The starting design is an antibody Fv, a pair of heavy and light variable domains, set against an ArsR family transcriptional regulator from Actinomycetota. All structures and binding outcomes here come from computation, not from measurement.

Target: MSRTLATIECAPASSAQLMSAAEAELLANLLKALADPVRLRLLRLVAESPGTTACGCHLPAALGISQPTLSHHLKKLIDAGLLIREQRGRWAHYRLASTSLDPVQGLLDTCR

Starting design: VH: QVQLQQSGPRLVRPSQTLSLTCAISGDSITSDFVSWSWIRQSPSRGLEWLGRTLLNDEWDNDYAVSVKSRITVNPDTSRNQFTLQLNSVTPEDTALYYCARFDFDTHAFGIWGQGTLVTVSS VL: QSALTQPASVSGSPGQSITISCTGTSSIGGYLIYVSWYQQHPDKAPKVLLYEVSKRPSGVSSRFSGSKSGNTASLTISGLQAEDQADYHCSSYIFGGLVVFGGGTKLTVL

Backbone model:
Amino acid sequence: MSRTLATIECAPASSAQLMSAAEAELLANLLKALADPVRLRLLRLVAESPGTTACGCHLPAALGISQPTLSHHLKKLIDAGLLIREQRGRWAHYRLASTSLDPVQGLLDTCR
Amino acid sequence: QVQLQQSGPRLVRPSQTLSLTCAISGDSITSDFVSWSWIRQSPSRGLEWLGRTLLNDEWDNDYAVSVKSRITVNPDTSRNQFTLQLNSVTPEDTALYYCARFDFDTHAFGIWGQGTLVTVSS
Amino acid sequence: QSALTQPASVSGSPGQSITISCTGTSSIGGYLIYVSWYQQHPDKAPKVLLYEVSKRPSGVSSRFSGSKSGNTASLTISGLQAEDQADYHCSSYIFGGLVVFGGGTKLTVL
């Protein structure tokens, strides 16, 4: 079955600027932090939790992983700026940083 | 109370290696959700972040592009300190050097060392 | 080139309000993710004044406030006092452990 190839035209930014090497490096680092199945599942679980915040006490069981494995992935997401750690009494809570994915969304929107 | 105490030589000759030490008291270099950075300040460039070390199961280092080819930050868990090595220095590396703790709860530098003025000249 | 642009200096009289801007440049795509502000008096280390754009650490006066609109963050000092005369630095946490600072702003209290 032959298909006509759709032409997808990405509009450049209004200034017609090539993405700088520095901006490309920043976006690549953010995308590397997301490029892991456990981290994607963890991020979605946090995003779908009430107030976009999940208690660390529930996360190992919800993801089916050990506490050390959870800690590893949380540190990666926090270092990337995607989650914010908040101590709430005995347990740490992890909140989705509301604008942290805007650079990725902006890139993808340019290519639609 | 967390304190960062800096030490190291204040005069370094061009082409040599600048080495500074930051000793940590009141906290552990292995503490979760912090990282340990070097920042320098000069009249011409203001504050300039140079690099960090971070324990995330293994020690990870990240460096500013401007110095990446010449810099190393080394943690020393047995002495609860971390060091800066900057190779092949020139007079443009003359600056006031700070160590600082970055707190991931705030995404800011909450604790700073006292500063060490390093002069690079013949 | 600084990744964050600040005015080199600002001035104000006691009791006035002043605002210092911090703008992300095209070298980092203009992004301001986790903005913090530092106050630095002569011969002292910087001290964090605001974090996460507008949050104050314990012990920082409510005269200091912060905001962000698009790629520009602002520090506002209300009720200006003589001891507010200092250098002010903005910074942004850029993904992967990278931090950038603005060039700094010298505030003079007239």

Numbering runs sequentially along each chain, and binder residues are marked heavy or light. The heavy chain lies along the target helix bearing His72, Lys75, Ile78 and Asp79 and reaches Arg85 on the following strand. The light chain also meets target Asp79, and extends over Gly81, Ile84, Arg95, Pro103 and the helix bearing Leu26.

## Round 1

Light Ser26, in CDR-L1, has no lasting contact with the target. What does S26Y do?

Result: Predicted affinity is lower, so the starting design remains the incumbent, the best so far. The variant cannot be placed reliably, and the contacts offer no explanation.

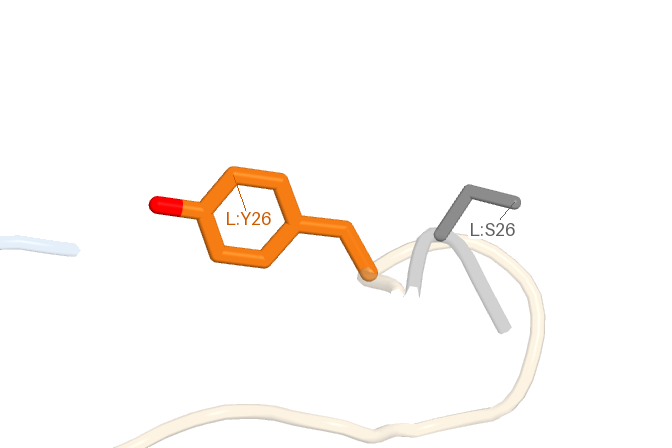
Light S26Y is shown with the old side chain gray and the new one orange; target residues, blue in close-ups, are too distant to appear here. These views use one predicted model apiece and draw its polar contacts as dashes; some don't hold up in repeat predictions, and the text doesn't count them.

## Round 2

Heavy Phe33 (CDR-H1) rests against target Lys75, Ile78 and Arg85, and heavy Asn56 (CDR-H2) against Lys75. How do F33Y and N56D fare together?

Result: The pair is predicted to be very harmful and is dropped, with no dependable pose. Burying a new hydroxyl or charge could be costly, but neither substitution can be blamed alone.

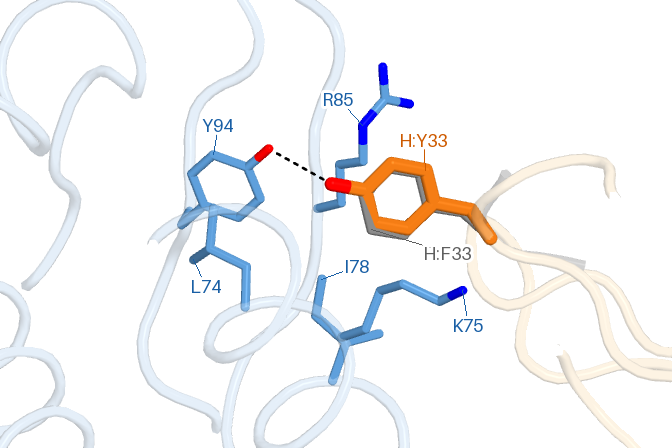
Heavy F33Y is shown with target Lys75, Ile78 and Arg85.

## Round 3

Light Ile28 (CDR-L1) touches target Leu26. What follows from I28P?

Result: Predicted affinity is far lower, and isoleucine stays. The pose is uncertain, but proline may bend the loop and weaken a hydrophobic contact.

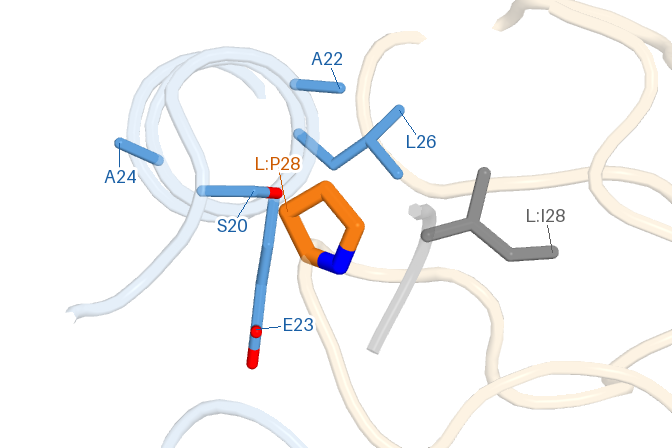
Light I28P, laid onto the earlier design's pose, appears with target Ala22, Glu23 and Leu26.

## Round 4

Light Ile94 (CDR-L3) also lies against target Leu26. Does moving its side-chain branch, with I94L, matter?

Result: The substitution is predicted to be helpful and enters the incumbent. Leucine keeps the contact, while heavy His107 gains a hydrogen bond to the backbone of target Ile78. The new shape may let the whole Fv settle better.

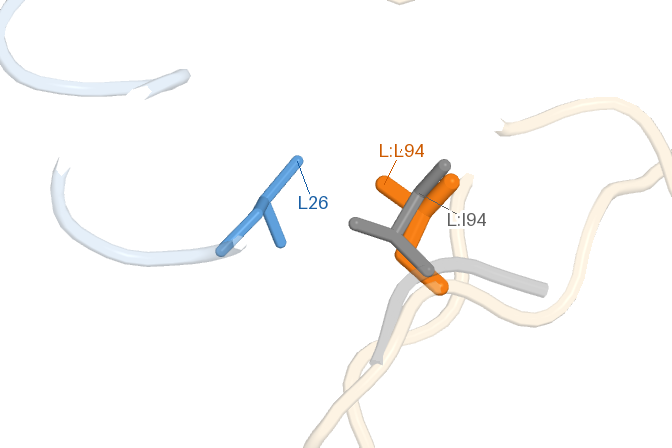
Light I94L is shown beside target Leu26.

## Round 5

In the incumbent, light Tyr31 (CDR-L1) contacts target Glu23, Leu26 and Pro103. What happens when Y31F removes its hydroxyl?

Result: Predicted affinity is about the same, so tyrosine stays. Phenylalanine keeps those contacts and adds target Leu27, while heavy Asn56 loses its hydrogen bond to the target His72 backbone. The ring probably does most of the work here.

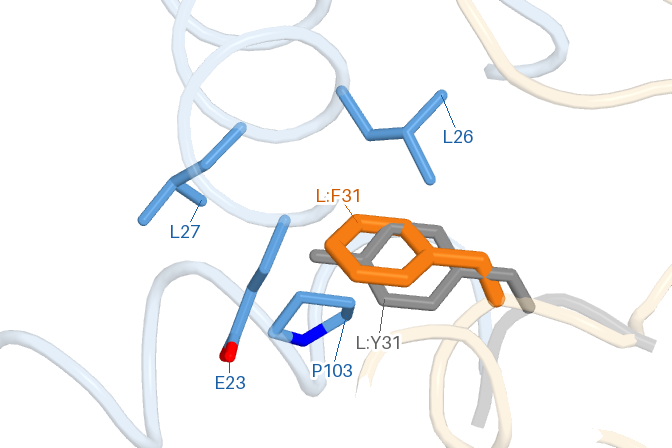
Light Y31F appears among target Glu23, Leu26, Leu27 and Pro103.

## Round 6

Heavy Asn56 now hydrogen-bonds to both the backbone and side chain of target His72, and touches Lys75. How does N56R fare?

Result: It is predicted to be very harmful and is discarded. No reliable pose emerges; a long, positive arginine may suit neither the short bonds to His72 nor the nearby target lysines.

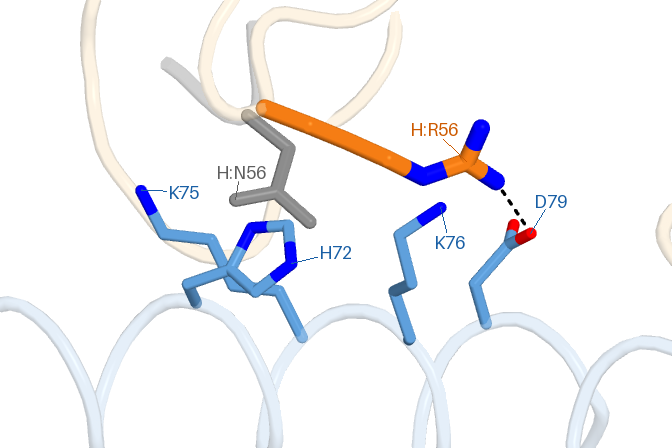
Heavy N56R is shown with target His72, Lys75, Lys76 and Asp79.

## Round 7

Heavy Asp57 (CDR-H2) sits against target His72 and hydrogen-bonds to it. What does the charge reversal D57K do?

Result: Predicted affinity is much lower, and aspartate stays. The placement is unresolved, but lysine cannot accept a hydrogen bond and may be repelled by the lysines on this target helix.

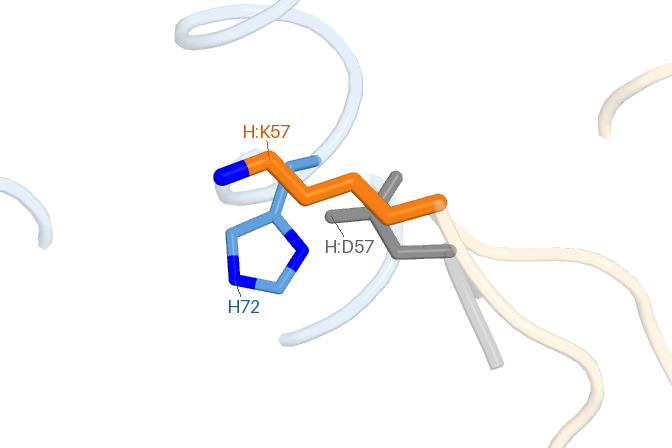
Heavy D57K is shown beside target His72.

## Round 8

Heavy Asn56 still contacts target His72 and Lys75. What about a negative side chain, through N56E?

Result: The substitution is predicted to be very harmful, gives no trustworthy pose and is not kept. Since both charges fare badly, this incumbent may have trouble accommodating a longer side chain here.

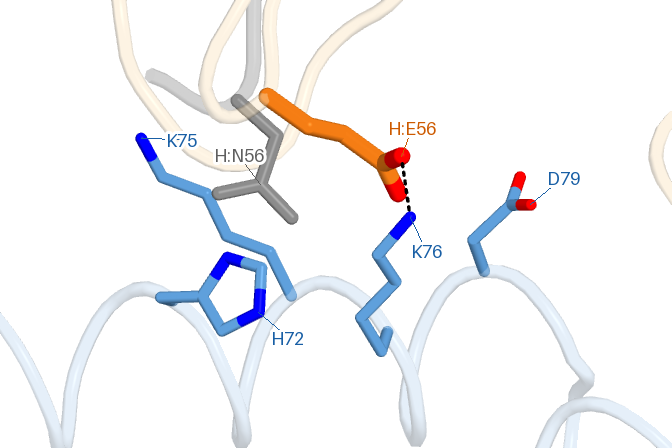
Heavy N56E appears with target His72, Lys75, Lys76 and Asp79.

## Round 9

Light Tyr34 (CDR-L1) covers target Gly81 and Ile84 and hydrogen-bonds to the Gly81 backbone. What is the effect of Y34F?

Result: Predicted affinity is higher, and Y34F joins light I94L in the incumbent. The ring keeps both contacts without the hydrogen bond. In this largely nonpolar spot, that bond may not have repaid the cost of stripping water from the hydroxyl.

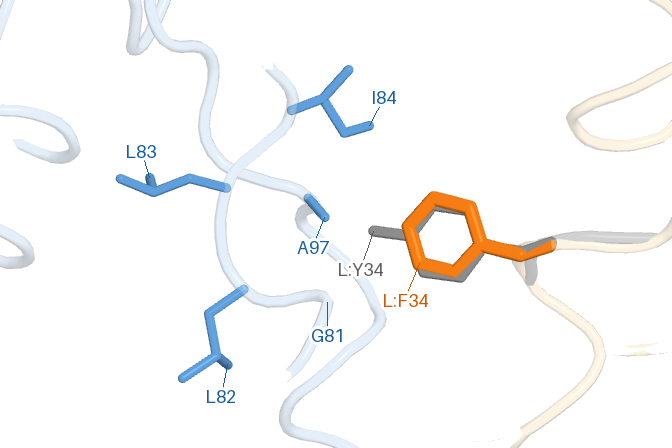
Light Y34F is shown with target Gly81, Ile84 and Ala97.

## Round 10

Heavy Phe104 (CDR-H3) presses against target Ile78 and Asp79. How does F104K compare?

Result: It is predicted to be harmful and is dropped. Lysine forms a salt bridge with Asp79 but leaves Ile78. Elsewhere, heavy Lys68 pairs with target Glu25, and heavy Asn56 loses hold of target His72. The new charge pairs apparently cannot replace the lost packing and hydrogen bonds.

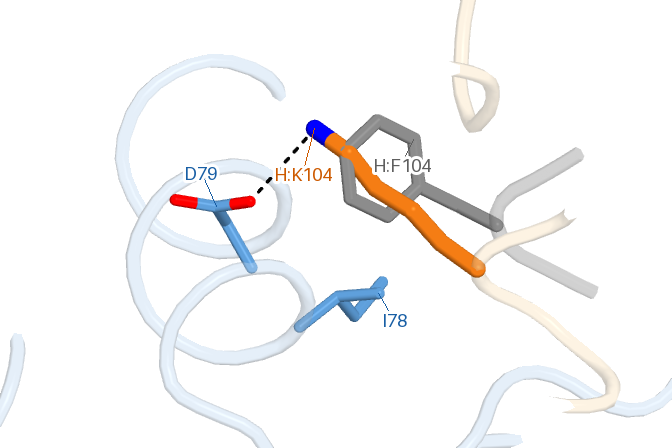
Heavy F104K is shown with target Ile78 and Asp79.

## Round 11

Heavy Asp32 (CDR-H1) lies against target Lys75 in a salt bridge. What does the neutral D32Q do?

Result: Predicted affinity is lower, so the incumbent stands. Glutamine makes only a hydrogen bond to Lys75, and heavy Asn56 again parts from target His72. The negative charge probably helps seat the heavy chain on this helix.

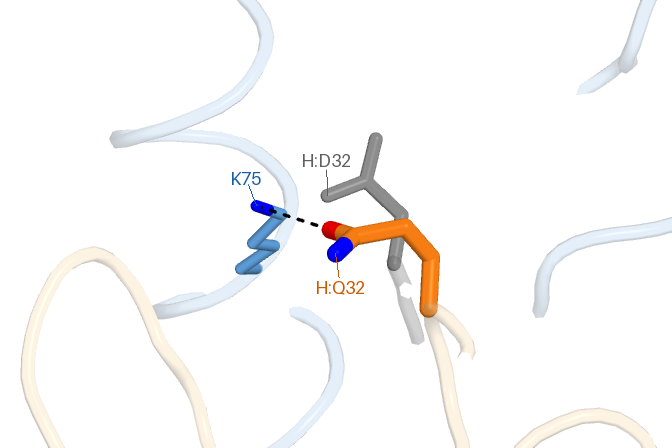
Heavy D32Q appears beside target Lys75.

## Round 12

Light Gly97 (CDR-L3) only grazes target Asp79. What comes of G97D?

Result: The substitution is predicted to be very harmful, and glycine stays. Although the pose is uncertain, crowding and repulsion between two aspartates are plausible causes.

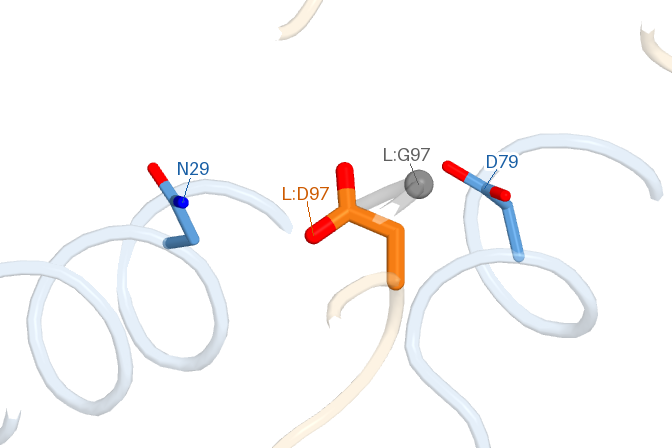
Light G97D is shown with target Asn29 and Asp79.

## Round 13

Heavy Asp105 (CDR-H3) forms a salt bridge with target Arg85, while light Lys55 (CDR-L2) sits near the like charge of target Arg95. How do heavy D105G and light K55S fare together?

Result: Predicted affinity is lower, and neither is kept. Glycine just brushes target Ile84 and Arg85, and serine makes no stable contact. Losing the bridge may outweigh easing the repulsion, though the two are not tested separately.

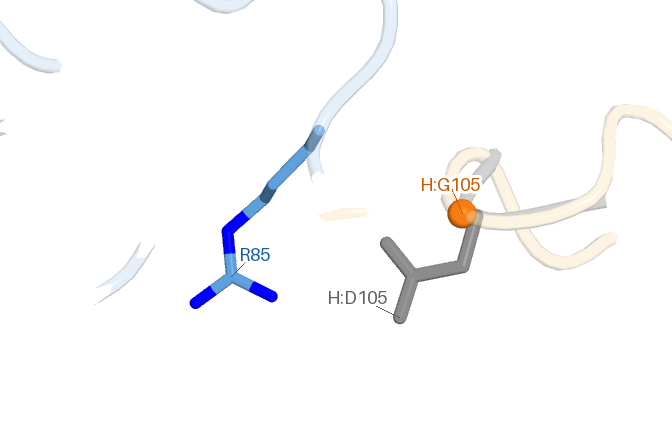
Heavy D105G is shown beside target Arg85.

## Round 14

Heavy Asp60 (CDR-H2) scarcely reaches target Lys76, and light Phe95 (CDR-L3) now rests on target Ala80 and Gly81. What do heavy D60I and light F95G do together?

Result: Predicted affinity is far higher, and both enter the incumbent. Isoleucine has no persistent target contact, and glycine skims target Asn29, Asp79 and Ala80. Light Ile28 gains contacts with target Ala22 and Glu23, and light Phe34 with target Ala97. Removing a bulky ring may let CDR-L1 move closer, but the credit belongs to the pair.

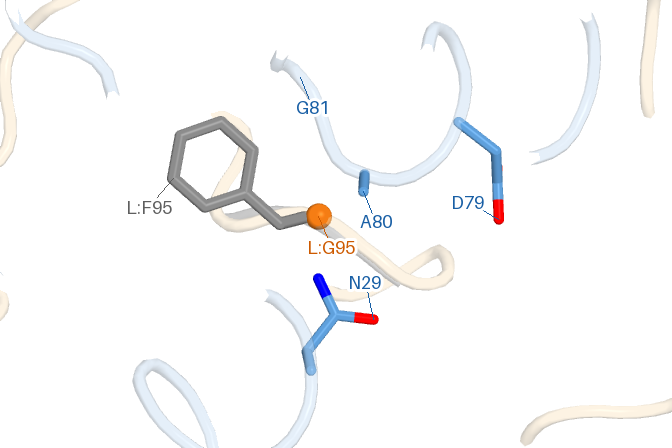
Light F95G appears with target Asn29, Asp79, Ala80 and Gly81.

## Round 15

Light Gly96 (CDR-L3) and target Asp79 share a hydrogen bond between their backbones. What happens with G96H?

Result: It is predicted to be harmless but no improvement, so glycine stays. Histidine preserves the bond and touches target Asn29, while light Ile28 loses target Ala22 and Glu23. Gain and loss may cancel.

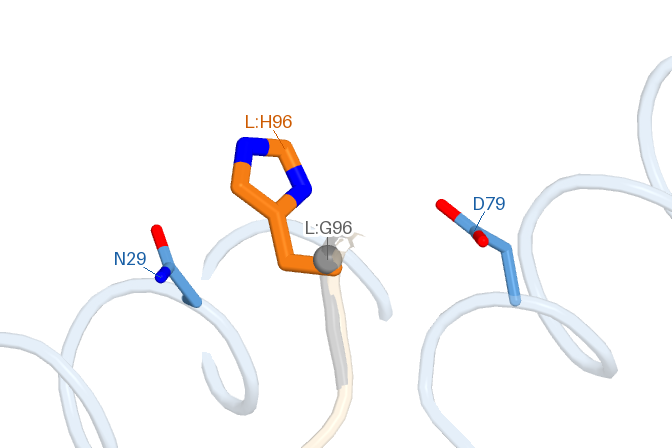
Light G96H is shown with target Asn29 and Asp79.

## Round 16

Heavy Asn56 retains its hydrogen bonds to target His72 and its contact with Lys75. What does N56E do in the present incumbent?

Result: Predicted affinity is essentially unchanged, and asparagine stays. Glutamate lies against target Lys76 in a salt bridge but approaches the negative Asp79, and heavy Asp57 loses its hydrogen bond to target His72. The contrast with round 8 suggests that the intervening substitutions allow an alternative arrangement.

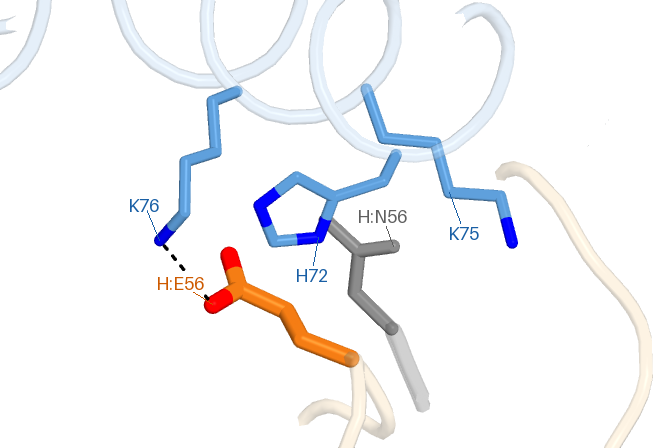
Heavy N56E is shown with target His72, Lys75 and Lys76.

## Round 17

Light Tyr93 (CDR-L3) leans on target Asp79 and hydrogen-bonds to its backbone and side chain. How does Y93E fare?

Result: It is predicted to be very harmful, and the incumbent stands. There is no reliable pose, but replacing a hydrogen-bond donor with a negative charge probably repels Asp79.

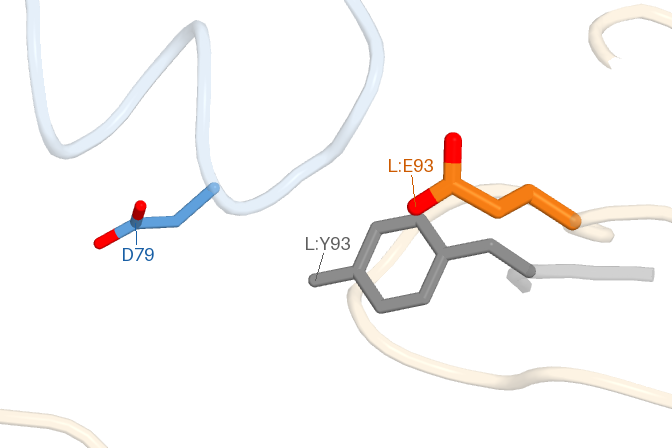
Light Y93E appears beside target Asp79.

## The final design

The best design overall is that of round 14, carrying heavy D60I and light Y34F, I94L and F95G. Its predicted affinity is far higher than the starting design's, and its interface is modelled with confidence.

Final design: VH: QVQLQQSGPRLVRPSQTLSLTCAISGDSITSDFVSWSWIRQSPSRGLEWLGRTLLNDEWINDYAVSVKSRITVNPDTSRNQFTLQLNSVTPEDTALYYCARFDFDTHAFGIWGQGTLVTVSS VL: QSALTQPASVSGSPGQSITISCTGTSSIGGYLIFVSWYQQHPDKAPKVLLYEVSKRPSGVSSRFSGSKSGNTASLTISGLQAEDQADYHCSSYLGGGLVVFGGGTKLTVL

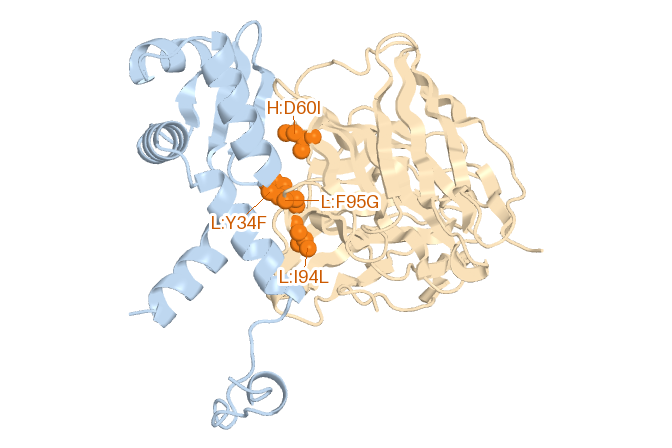
The whole final complex is shown with the target pale blue, the binder pale orange and side chains that differ from the start as orange spheres.

The predictions favor a binder that surrounds target Asp79 with a positive charge from heavy Arg52 and hydrogen bonds from light Tyr93 and the light Gly96 backbone. Aromatic rings at heavy 33 and 104 cover target Lys75 and Ile78. Aspartates at heavy 32, 57 and 105 meet target Lys75, His72 and Arg85 respectively, although heavy 33 and 105 are changed only in paired substitutions and heavy 52 not at all. Asparagine suits heavy 56, where tolerance of glutamate depends on the rest of the design.

On the light chain, the predictions favor isoleucine at 28, either tested ring at 31, phenylalanine at 34, leucine at 94, and glycine at 95 together with heavy Ile60. They disfavor acids at light 93 and 97 near target Asp79, positive charges at heavy 56, 57 and 104, proline at light 28 and tyrosine at light 26.